Target, 50S ribosomal protein L44e from Thermoprotei: MARKNCELCRNHRARWLVEIRDTKRGKKFKARICGICKWKLWPSPRKTKDLIIVRVITNVRGYRRRITQPHISKHGQRGR

Starting minibinder: SDEENLMDLIEITEHVLGVSFDEAEEIAREVLRKILRYVRRNGLSVSSIPYGEALDFIREVLRERA

A model of the two together, with the target as the first chain:
Amino acid sequence: MARKNCELCRNHRARWLVEIRDTKRGKKFKARICGICKWKLWPSPRKTKDLIIVRVITNVRGYRRRITQPHISKHGQRGR
Amino acid sequence: SDEENLMDLIEITEHVLGVSFDEAEEIAREVLRKILRYVRRNGLSVSSIPYGEALDFIREVLRERA
Repeated sequence: MARKNCELCRNHRARWLVEIRDTKRGKKFKARICGICKWKLWPSPRKTKDLIIVRVITNVRGYRRRITQPHISKHGQRGR
Repeated sequence: SDEENLMDLIEITEHVLGVSFDEAEEIAREVLRKILRYVRRNGLSVSSIPYGEALDFIREVLRERA
């Protein structure tokens, strides 16, 4: 598995290091994942999921794509 | 941060729509503005928006751009 790709979907650059609970096995593990998987695995009170993020540890160092918007308001909050 | 949320939304938009990064960025900025307005109105945070609702916001922006 390439270190720079998401360890769950394997199709996108990893941007987050997270801790995930595997609810079927009752175990936790760390994974480098993309933003898509981060949103998908975020806890939901109405949905049972096999894998759930229990914390975000950090951003994965070294990845940056340029965006054209130079400034965005800081009123928004980060994911858990 | 809003920048981190935008990057996640660009990735989602690019994946879901199969468009270029630049087009996905344009759409994702409109999506984030809608999400920020929604969460401000309802006393929520961006982190509380489930993936399915993010997809609903993307679809709304697409309808507006049609």

All structures and effects on binding described here were inferred by computation, not observed in experiments.

## Trial 1

The mutation p.Ile12Thr altered a residue in binder helix 1 that rested against target Ile36 and Trp39. The predicted effect was strongly negative. No reliable binding arrangement emerged, probably because the smaller, polar threonine covered this hydrophobic patch poorly. The starting design remained the reference.

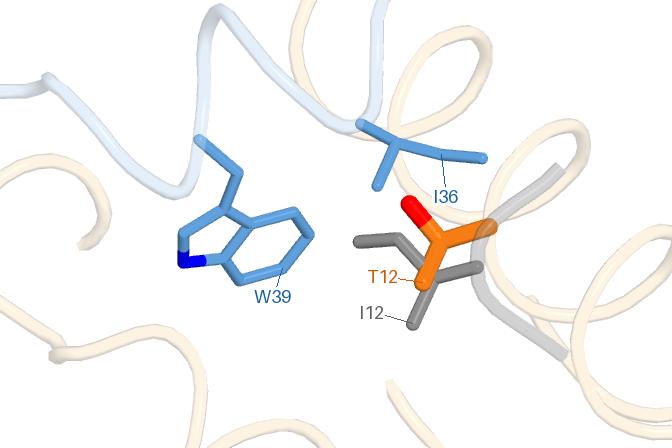
Binder p.Ile12Thr beside target Ile36 and Trp39, with the old side chain gray, the new one orange and target residues blue. Throughout, dashed lines are the polar contacts of just the one model drawn; the text follows the consensus of the predictions, so the two can differ.

## Trial 2

Binder Leu9, also in helix 1, lay against target Trp39 and was changed by p.Leu9Tyr. By the model, the variant was far less likely to bind, and it was discarded. Its position on the target became uncertain, suggesting that the longer, rigid tyrosine did not fit where leucine had.

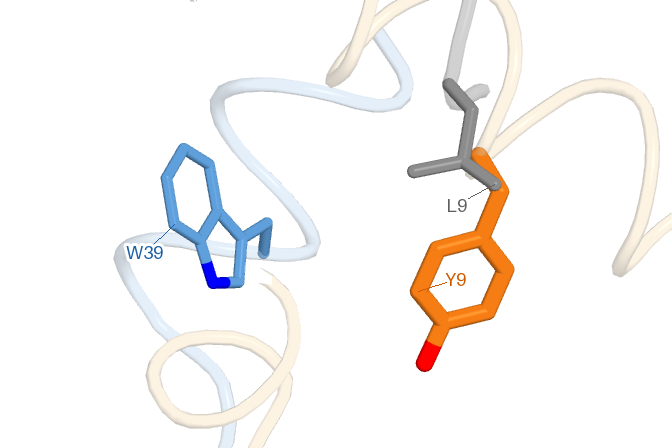
Binder p.Leu9Tyr with target Trp39.

## Trial 3

In binder helix 3, p.Tyr51Trp replaced a ring that contacted target Ile36, Trp39 and Lys40. This was predicted to destabilize the complex severely and was not kept. The variant could not be placed reliably; the larger indole may have crowded the site.

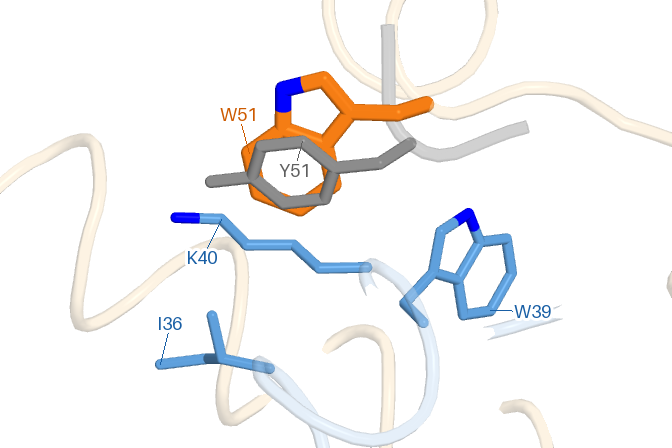
Binder p.Tyr51Trp with target Ile36, Trp39 and Lys40.

## Trial 4

The same binder tyrosine, lying against target Ile36, Trp39 and Lys40, underwent p.Tyr51Glu. The mutation was predicted to be highly deleterious, leaving the reference unchanged. Again, no dependable arrangement was found. Glutamate could in principle pair with Lys40, but it lacks a broad nonpolar face. Together, the two substitutions suggested that this site needed a ring of about tyrosine's size.

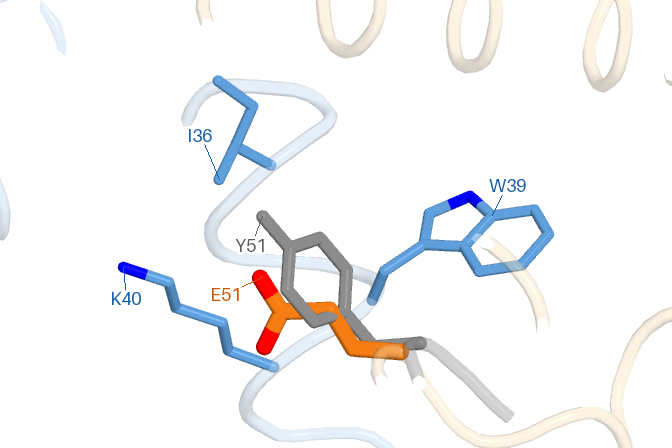
Binder p.Tyr51Glu with target Ile36, Trp39 and Lys40.

## Trial 5

The mutation p.Arg29Tyr replaced a residue in binder helix 2 that hydrogen-bonded to target Thr68. It was predicted to be neutral and was not adopted. The tyrosine only grazed target Pro70 and Ile72, so the lost hydrogen bond had probably contributed little.

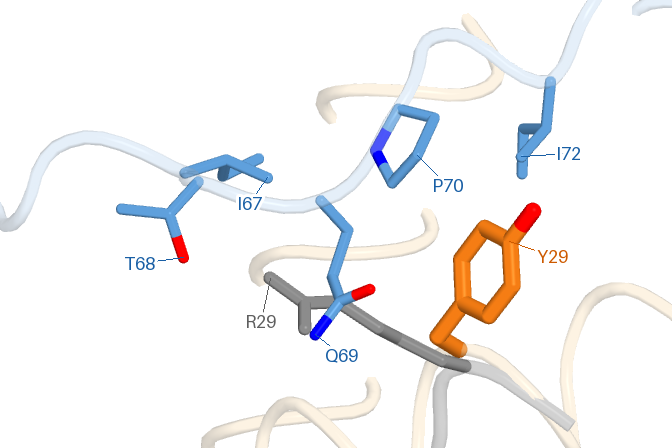
Binder p.Arg29Tyr near target Thr68, Pro70 and Ile72.

## Trial 6

Binder helix 1 received p.Glu11Lys and p.Glu14Trp together. Glu11 formed a salt bridge with target Arg15, hydrogen-bonded to the target Gly35 backbone and contacted target Ile36, whereas Glu14 had no persistent partner. The predicted effect was sharply negative, and both were dropped. The model found no credible arrangement. Lysine may have been repelled by Arg15, but this trial could not separate its effect from that of the bulky tryptophan.

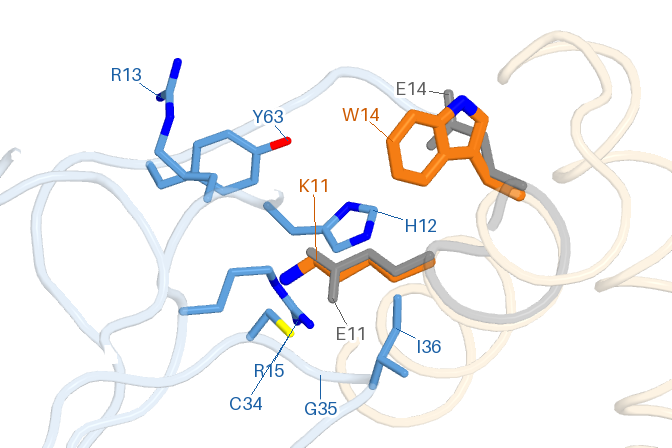
Binder p.Glu11Lys and p.Glu14Trp, overlaid on the reference's pose, near target Arg15, Gly35 and Ile36.

## Trial 7

Binder Asn5, in helix 1, made no lasting target contact and was changed by p.Asn5Tyr. The variant was about as likely to bind, by the model, and the reference stood. The new ring lay against target Trp39. Binder Glu4 gained contacts with target Arg15 and Asn59, and binder Glu11 with Arg15, while the bond from binder Arg29 to target Thr68 disappeared. Extra coverage of the already well-contacted Trp39 apparently added little.

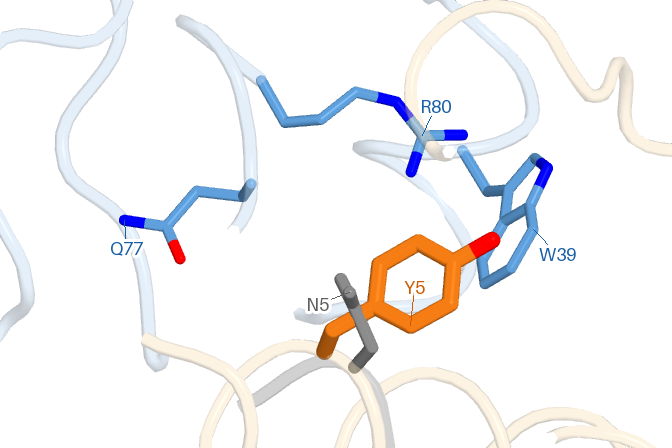
Binder p.Asn5Tyr near target Trp39, Gln77 and Arg80.

## Trial 8

In the binder loop before helix 3, p.Ile49Val shortened a residue that only brushed target Trp39. The predicted effect was negligible, and the mutation was set aside. Valine hydrogen-bonded to Trp39 through its backbone, while binder Arg29 lost its bond to target Thr68. Isoleucine's extra carbon seemed dispensable at this marginal contact.

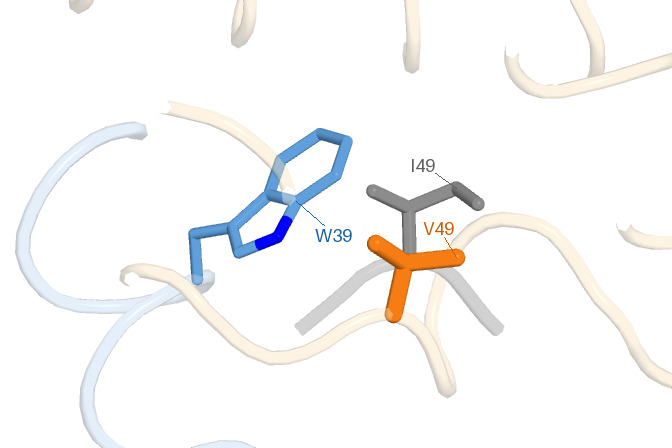
Binder p.Ile49Val with target Trp39.

## Trial 9

The mutation p.Asp8Tyr replaced a residue in binder helix 1 that formed salt bridges with target Arg15 and Lys38, hydrogen-bonded to target Trp16, and nestled against target Trp16, Gly35 and Trp39. It was predicted to destabilize the complex greatly and was rejected. No reliable arrangement remained. A bulky, uncharged ring probably could neither fit this site nor balance its positive charges.

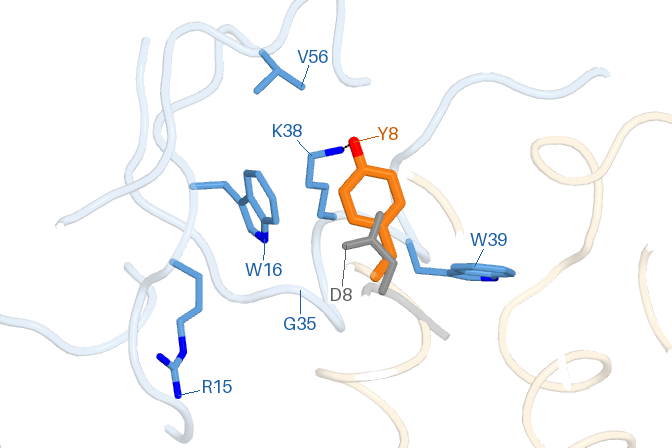
Binder p.Asp8Tyr among target Arg15, Trp16, Gly35, Lys38 and Trp39.

## Trial 10

Binder loop residue Ser47, whose backbone hydrogen-bonded to target Trp42, underwent p.Ser47Thr. This was predicted to be neutral and was not carried forward. Threonine both hydrogen-bonded to Trp42 and rested against it, while the bond between binder Arg29 and target Thr68 was lost. Either small hydroxyl-bearing residue appeared adequate.

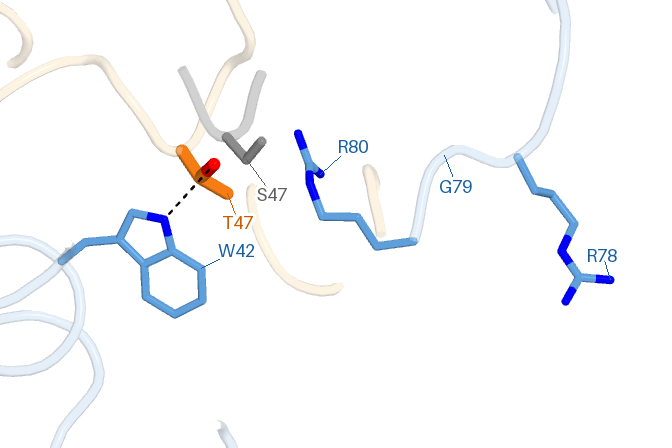
Binder p.Ser47Thr near target Trp42 and Arg80.

## Trial 11

In binder helix 2, p.Glu25Val replaced a side chain lying against target Ile67. Predicted stability was essentially unchanged, so the reference was retained. Valine made no lasting contact, and the binder shifted. Binder Glu11 reached target Cys34, while binder Asp8 lost its salt bridge to target Arg15 and binder Arg29 its bond to target Thr68. The contacts did not explain why these losses were tolerated.

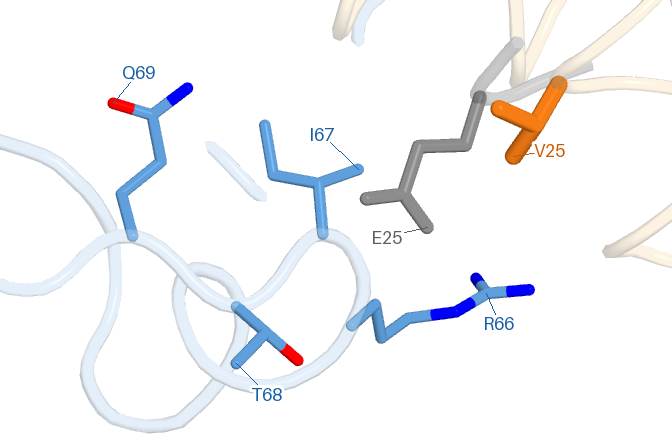
Binder p.Glu25Val near target Ile67 and Thr68.

## Trial 12

Binder Gly52, in helix 3, had no persistent target contact and was changed by p.Gly52Glu. The mutation was predicted to be beneficial, and the variant became the reference. Glutamate made only a light contact with target Lys47. Binder Asp8 gained a hydrogen bond to target Trp39 and binder Glu11 settled against target Arg15, while binder Arg29 released target Thr68. Negative charge near a basic target loop may have helped, as may replacing flexible glycine in a helix.

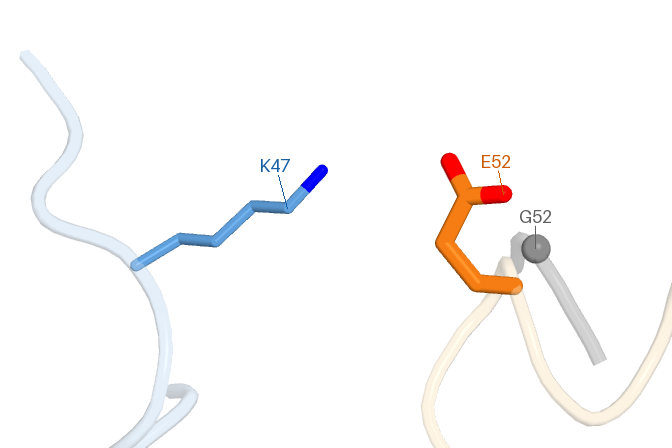
Binder p.Gly52Glu with target Lys47.

## Trial 13

The mutation p.Glu4Asp shortened a residue in binder helix 1 that contacted target Trp16 and hydrogen-bonded to target Asn59 and, through backbone, to target Arg15. By the model, the variant was more likely to bind, and it became the reference. Aspartate kept the Trp16 contact but neither hydrogen bond, so the contacts did not account for the gain.

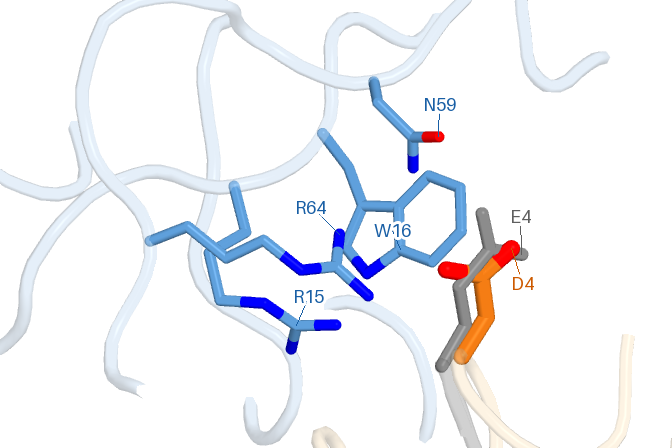
Binder p.Glu4Asp near target Arg15, Trp16 and Asn59.

## Trial 14

The mutations p.Pro50Glu and p.Glu52Asp were made together where the binder loop entered helix 3. Pro50 had no lasting partner, while Glu52, in the current reference, formed a salt bridge with target Lys47. The pair was predicted to stabilize the complex, and both were carried forward. Glu50 hydrogen-bonded to target Ser44 and lay along target Arg46, forming a salt bridge with it; Asp52 kept the Lys47 bridge. Binder Tyr51 gained contact with target Ile36, and binder Glu14 lost a bridge to target Arg65. Closer engagement of the basic loop was a plausible cause, although neither mutation could be credited alone.

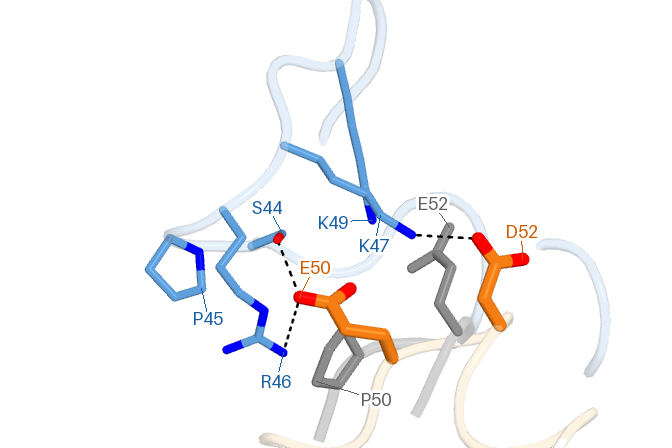
Binder p.Pro50Glu and p.Glu52Asp beside target Ser44, Arg46 and Lys47.

## Trial 15

Here p.Glu11Lys was introduced alone, replacing the binder glutamate that paired with target Arg15, hydrogen-bonded to the target Gly35 backbone and touched target Ile36. The predicted effect was negative, and the reference was kept. Lysine only skimmed target Ile36 and Tyr63. Charge reversal beside Arg15 probably explained the decline. The larger penalty in trial 6 could have reflected either the added tryptophan or the different reference.

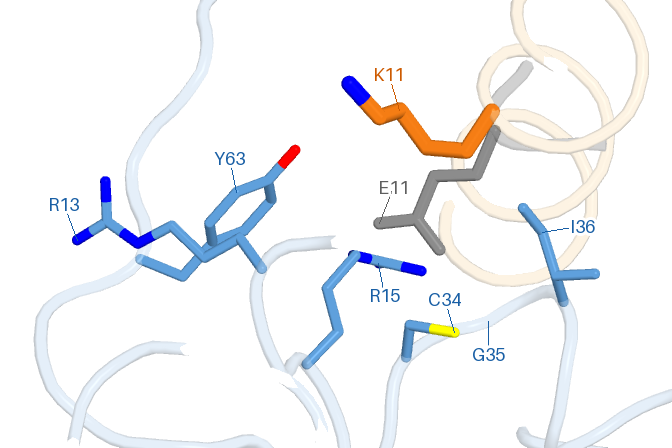
Binder p.Glu11Lys near target Arg15, Gly35, Ile36 and Tyr63.

## Trial 16

Binder loop residue Glu50, which hydrogen-bonded to target Ser44 and both contacted and ion-paired with target Arg46, underwent p.Glu50Leu. The change was predicted to be neutral and was not adopted. Leucine still lay along Arg46, and binder Ser48 gained a backbone hydrogen bond to that arginine. The salt bridge thus appeared replaceable, perhaps because contact with the arginine's aliphatic stem and the new bond compensated.

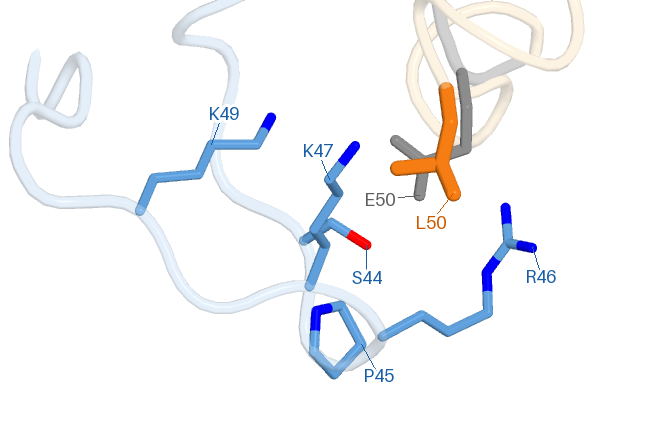
Binder p.Glu50Leu near target Ser44 and Arg46.

## Final design

The best design overall came from trial 14: SDEDNLMDLIEITEHVLGVSFDEAEEIAREVLRKILRYVRRNGLSVSSIEYDEALDFIREVLRERA

It differed from the start by p.Glu4Asp, p.Pro50Glu and p.Gly52Asp. By the model, it was far more likely to bind, and its interface was predicted with confidence.

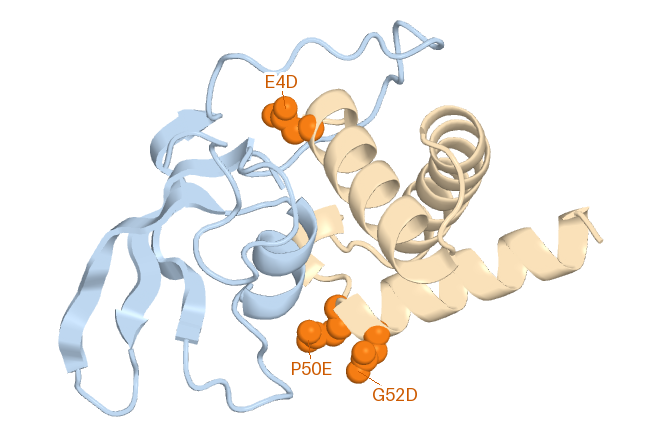
The final complex, with the target pale blue, the binder pale orange and side chains that differ from the start as orange spheres.

## What the predictions favored

The predictions favored close-fitting coverage of target Ile36 and Trp39 by aliphatic binder residues at positions 9 and 12 and tyrosine at 51. Around this core, they favored acidic binder residues facing the target's positive charges: Asp8 against Arg15 and Lys38, Glu11 against Arg15, and aspartate or glutamate at 52 near Lys47. Aspartate was preferred to glutamate at binder position 4, beside target Trp16, while position 50 accepted glutamate or leucine along target Arg46. The substitutions tried at binder positions 5, 25, 29, 47 and 49 made little predicted difference.

The changes to avoid, by the model, were larger rings at binder positions 9 and 51, polar or charged replacements at 12 and 51, a bulky uncharged residue at 8, and positive charge at 11.